Engineer: The target is a protein annotated as MHC class II antigen from Gymnopilus junonius, possibly a single domain of it.

Target sequence: MFKYRLACIIYFGEAHFTARIIKADGQVWYYDGMKNSGNPVYNRTTTNLSAVDMLTAHDRSASSAIYTLEE

Starting minibinder: MNPIILKGRKLLIRLIPKEPMKIVVSKLMQEDPEFQKVLSNLKKKNPHYSEEKLKSRAHDIVELKKKIDVNKYLN

Predicted structure:
Amino acid sequence: MFKYRLACIIYFGEAHFTARIIKADGQVWYYDGMKNSGNPVYNRTTTNLSAVDMLTAHDRSASSAIYTLEE
Amino acid sequence: MNPIILKGRKLLIRLIPKEPMKIVVSKLMQEDPEFQKVLSNLKKKNPHYSEEKLKSRAHDIVELKKKIDVNKYLN
């Protein structure tokens, strides 16, 4: 029927936030607005990203999770 | 759970309990309709959080949403 999938995780930071972006095809991209001119960088696939491991990224703690409705 | 609609997408936003960092939310961001929508949703779902903390969380969510749409990384 309708399903929500995890699409983004936002992490706290000292000067700025960072994020993991999880695409429908399972690609995980890492966003840091202060690196790579603000362009997300491909990081891994979802098979390597467990729910428990999502609590931190590069010493930053997760702050918010955003789920999107699948089409 | 009550989704929010941003730019035609239905989103569910869940806050992870943790000590938030202090940030200052600009006047321009506070006047952004999407920011106000997210803030209102967060207030309704998380009445125990201070408005300062909720504004901080809403700021990051709205900022990211704008970047994701621009960069085409969200399906």

Analyst: All structures and binding outcomes here are computational predictions, and none has been measured.

Engineer: What does R57→V do in the binder's third helix?

Analyst: It ranks about the same, so the start remains the running best. Arginine lies against target F12 and S63 and hydrogen-bonds to the S63 backbone, whereas the short valine only grazes target S64. Those arginine contacts appear dispensable here.

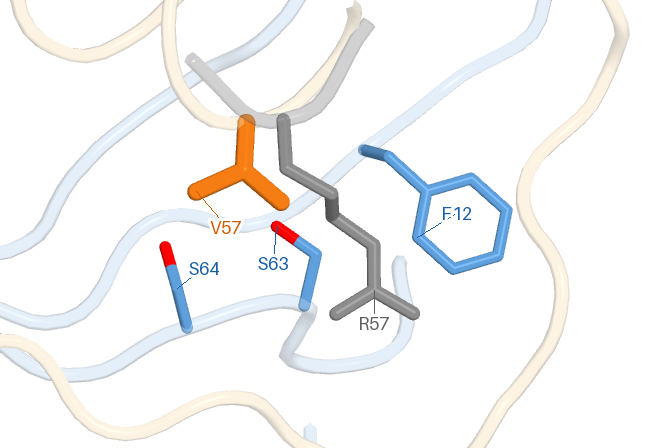
R57→V, with the old side chain in gray, the new one in orange, and target F12, S63 and S64 in blue. Throughout, dashed lines are the polar contacts of just the one model drawn; the description keeps to bonds found in a majority of the models.

Engineer: And K67→I, farther along that helix?

Analyst: That ranks far worse. Lysine rests against target Y31, and with isoleucine the binder cannot be placed reliably. A long, flexible chain may lie along the ring with its charge in water, which a branched hydrocarbon cannot mimic.

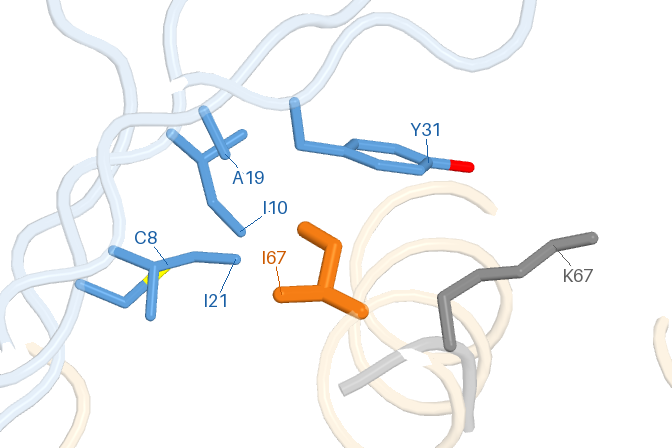
K67→I beside target Y31, A19 and I21.

Engineer: How about Y73→I in the fourth helix?

Analyst: It is predicted to be very harmful. Tyrosine spans target I21, W29 and P40, while the mutant has no dependable bound arrangement. This patch probably needs the broad face of a ring.

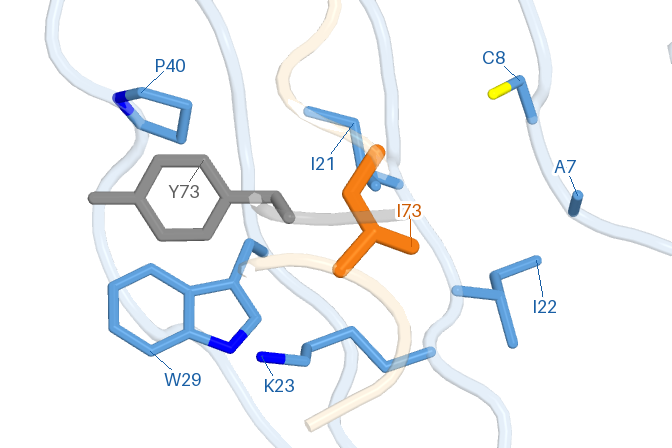
Y73→I laid onto the earlier pose, near target I21, W29 and P40.

Engineer: What happens with L11→F in the binder's second strand?

Analyst: It ranks better and becomes the running best. Both side chains contact target I66 and T68, but phenylalanine may cover them more fully. Hydrogen bonds involving the backbone also appear from binder K10 to target T68 and from binder K72 to target K23.

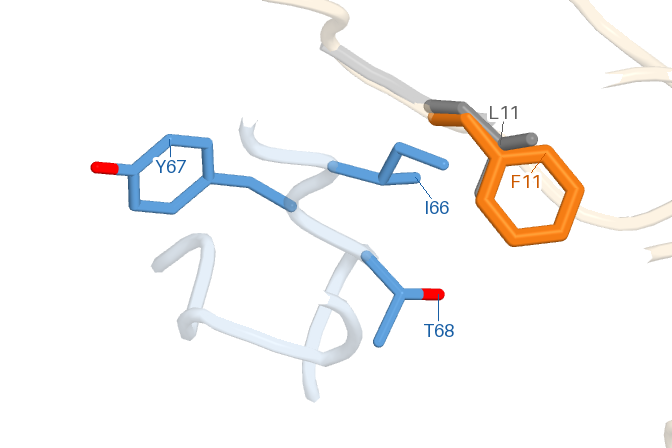
L11→F with target I66, Y67 and T68.

Engineer: With F11 in place, what about I13→L/R57→D?

Analyst: The pair ranks far worse. Binder I13, in the second strand, lightly brushes target A65 and I66, while R57 meets target F12 and the S63 backbone. The mutant's placement is too uncertain to interpret. Losing a strand-favoring isoleucine or reversing the charge at 57 could each matter, and this mutant cannot separate them.

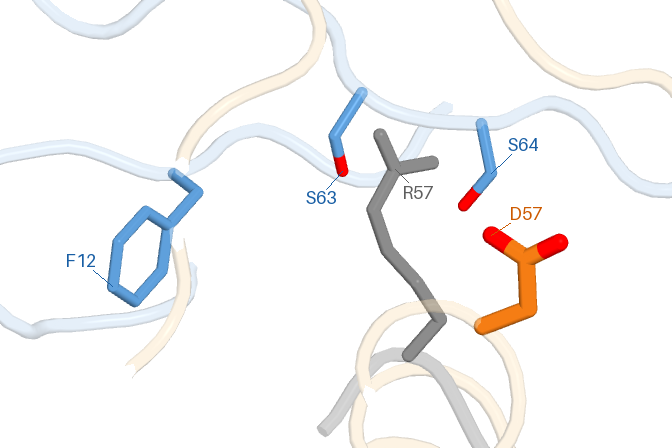
R57→D near target F12, S63 and S64.

Engineer: How does K65→F in the third helix fare?

Analyst: It is predicted to be helpful and is carried forward. Lysine has no consistent target contact, and phenylalanine only skims target I66. Elsewhere, binder I13 settles against target I66 and binder L74 against target A7, though binder K10 and D60 lose target Y4 and I10, respectively. The benefit may be indirect, through the binder's own packing.

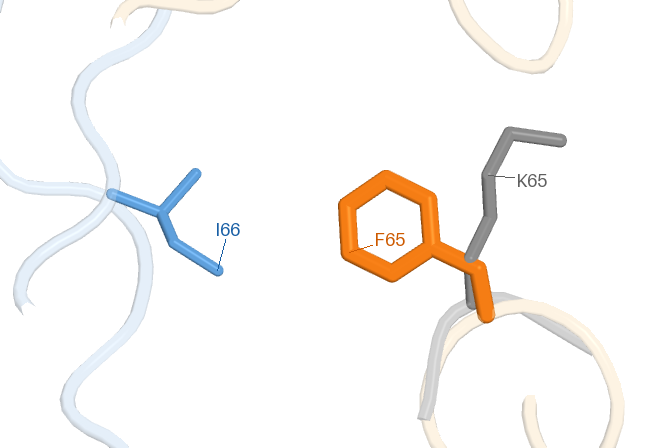
K65→F beside target I66.

Engineer: What about the loop mutations M21→L/N75→R?

Analyst: Together they are predicted to be harmless, but the running best stands. Leucine touches target E14 just as methionine does. Binder position 75 goes from glancing contact with target K23 and A24 to a backbone hydrogen bond with A24, and binder R9 gains a hydrogen bond to target T68. The added bonds bring no evident net benefit.

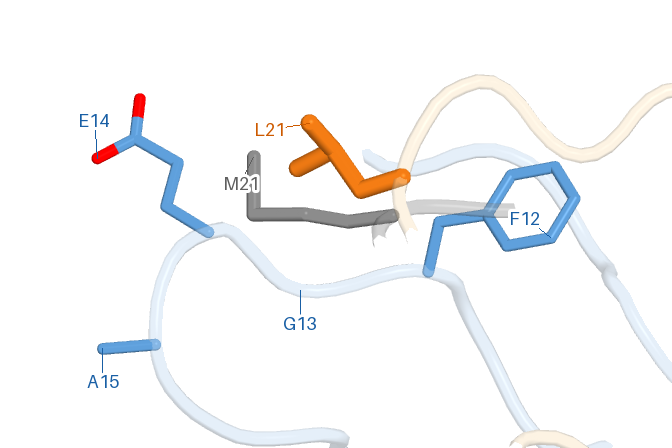
M21→L with target F12, G13, E14 and A15.

Engineer: And E19→A, in the loop after the second strand?

Analyst: The ranking hardly moves, so E19 stays. Glutamate has no lasting partner on the target, while alanine contacts target S63. That gain may be offset as binder I13 leaves target I66 and binder R57 loses its bond to the target S63 backbone.

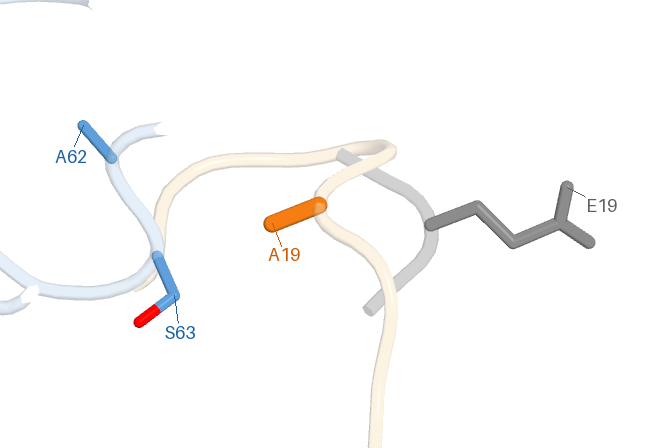
E19→A near target A62 and S63, with the old binder laid onto the new pose.

Engineer: What comes of D60→I/N75→E?

Analyst: This mutant ranks better and is the new running best. In the third helix, aspartate contacts only target F17, whereas isoleucine reaches both I10 and F17, plausibly a better match for that nonpolar surface. Binder E75 forms a backbone hydrogen bond with target A24, which asparagine only brushes. Binder L74 gains target I21, while binder I61, L64 and K72 give up some contact. Neither mutation can take sole credit.

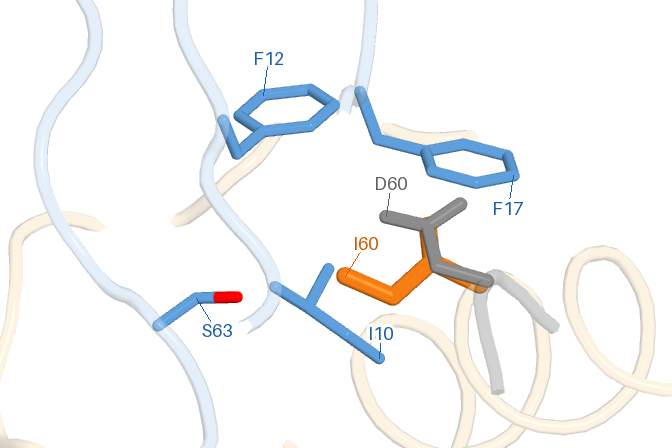
D60→I among target I10, F12, F17 and S63.

Engineer: What does the loop mutation K18→E do?

Analyst: It ranks about level and is not kept. Lysine hydrogen-bonds to target S61 and the F12 backbone and leans on S63, while glutamate holds none of these. Such polar contacts may be worth little more than contacts with water.

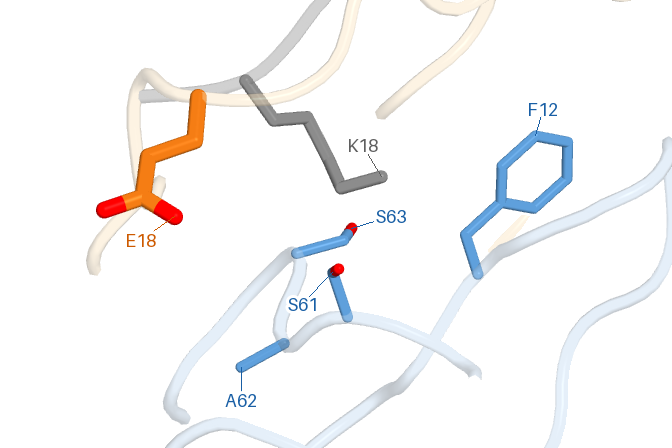
K18→E with target F12, S61, A62 and S63.

Engineer: And L15→N in the second strand?

Analyst: That one ranks worse. Leucine only grazes target S63 and S64. Asparagine adds a hydrogen bond to S64, but binder I13 loses target I66. Asparagine is a poorer strand former and may unsettle this segment.

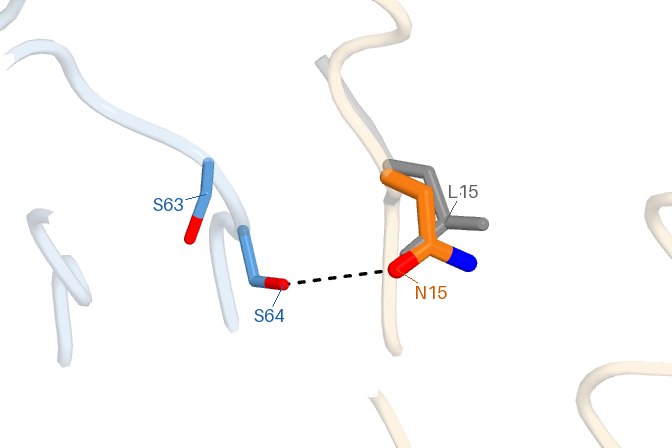
L15→N beside target S63 and S64.

Engineer: How does K18→E/K67→G compare?

Analyst: It is predicted to be very harmful. No trustworthy complex emerges to show what becomes of K18's hydrogen bonds or K67's contact with target Y31. Since K18→E alone is harmless, K67→G is the likely cause. Glycine removes the side chain and can weaken the helix, and the earlier isoleucine result also suggests that lysine suits this site.

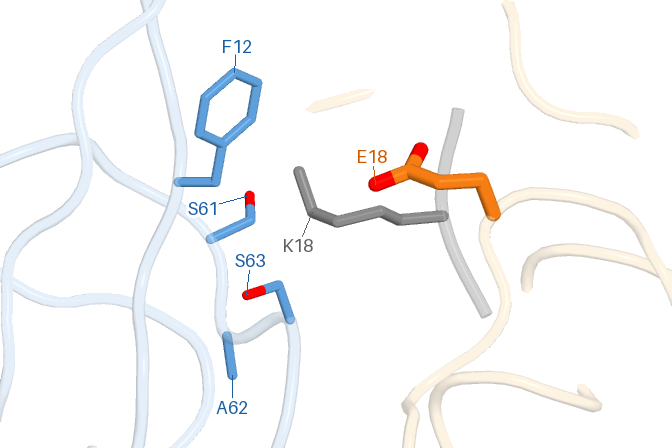
K18→E in the double mutant, near target F12, S61 and S63.

Engineer: What about I23→D/L74→E?

Analyst: The mutant ranks far worse. Binder loop residue I23 rests on target F12, a contact aspartate does not keep. In the fourth helix, L74 lies against target A7 and I21 and makes a backbone hydrogen bond to target R5, while glutamate merely brushes target Y4. Both mutations put a charge where a nonpolar contact was, so either or both may be responsible.

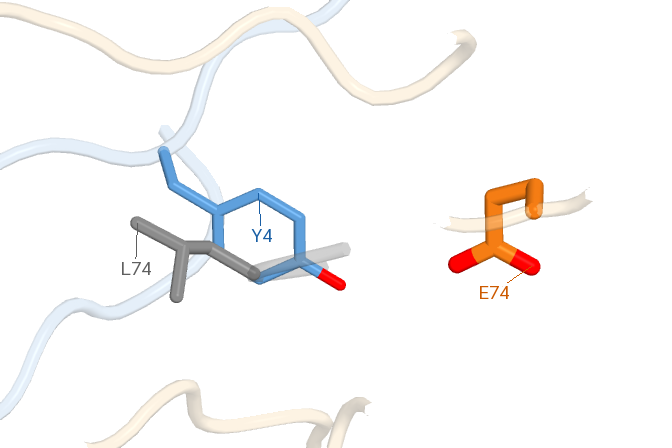
L74→E near target Y4, with the old binder laid onto the new pose.

Engineer: What is the result of I13→F?

Analyst: A large drop in rank. Isoleucine sits against target I66, and with phenylalanine the binder's position becomes uncertain. The strand may need a compact side chain that branches near the backbone. That would also fit the earlier I13→L result, though it came with a second mutation.

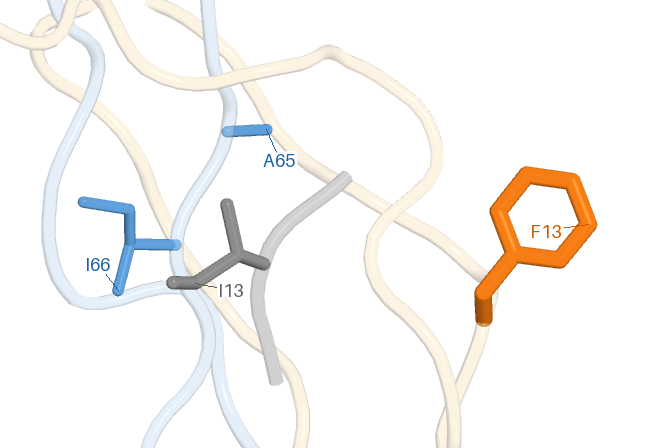
I13→F laid onto the earlier pose, beside target A65 and I66.

Engineer: And I16→G, just past that strand?

Analyst: It ranks far worse. Glycine keeps the backbone hydrogen bond with target S63 but loses isoleucine's packing against A62, S63 and S64. Binder I23 also leaves target F12, and new contacts from binder R14, P20 and I61 do not compensate. The side chain's bulk probably matters, and glycine may also loosen the loop.

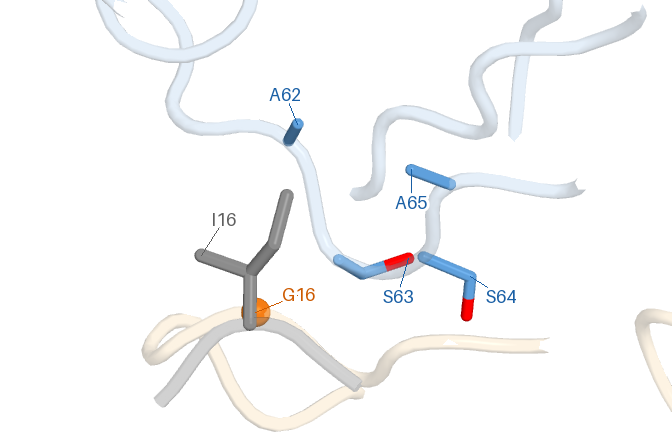
I16→G with target A62, S63, S64 and A65.

Engineer: How does E63→L in the third helix do?

Analyst: The prediction is that it is very harmful. Glutamate lies against target F17, and the leucine mutant yields no reliable complex. Leucine would seem to suit an aromatic neighbor, so the contacts do not explain this.

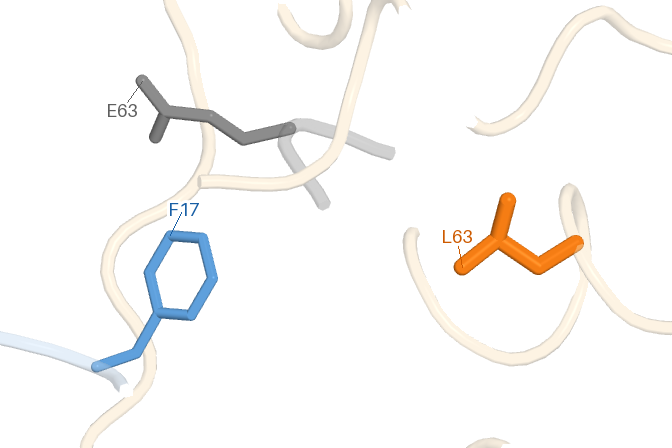
E63→L laid onto the earlier pose, next to target F17.

Engineer: What about I60→E?

Analyst: It ranks worse, so I60 stays. Glutamate keeps the contacts with target I10 and F17 and adds a hydrogen bond to target S63. Partly burying a charge likely costs more than that bond returns, which also fits the improvement in the mutant that replaces D60.

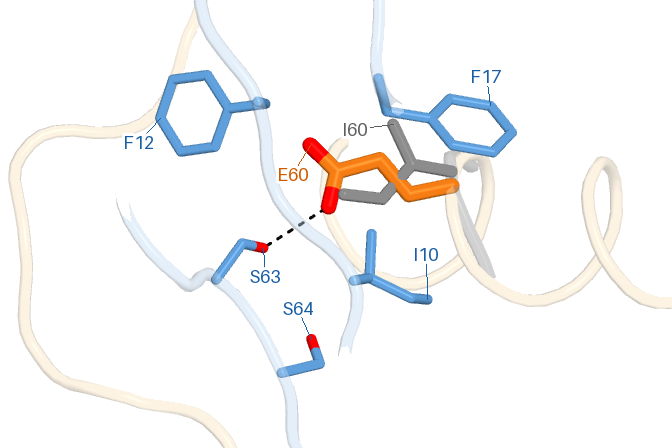
I60→E among target I10, F17 and S63.

Engineer: Which design is best overall?

Analyst: The one carrying L11→F/D60→I/K65→F/N75→E, which ranks far better than the start and has a confidently predicted interface.

Its sequence: MNPIILKGRKFLIRLIPKEPMKIVVSKLMQEDPEFQKVLSNLKKKNPHYSEEKLKSRAHIIVELFKKIDVNKYLE

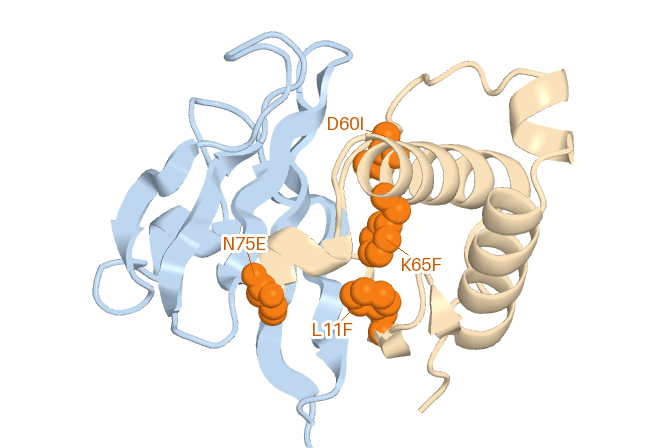
The final complex, with the target in pale blue, the binder in pale orange, and side chains that differ from the start as orange spheres.

Engineer: So what does this target want from a binder?

Analyst: The predictions favor a binder strand paired with the target's, using backbone hydrogen bonds from binder K10, L12, R14 and I16 to target L69, Y67, A65 and S63. Along that binder segment, they prefer an aromatic ring at 11, isoleucine at 13 and 16, and leucine over asparagine at 15.

They also favor covering target I10, F17, A19 and Y31 with a helix bearing nonpolar I60 and L64, with F65 nearby and the long, charged E63 and K67 retained. Beyond it, the binder's aromatic Y73 covers target W29 and P40, and its nonpolar L74 meets target A7 and I21.

In the binder, they argue against a carboxylate at 60, acidic residues at 23 and 74 together, glycine at 16 and probably 67, and assuming that a hydrophobic residue improves 63 or 67. Extra hydrogen bonds alone are not expected to strengthen binding, and well-fitted side chains along the paired strand and over the nonpolar face appear to count for more.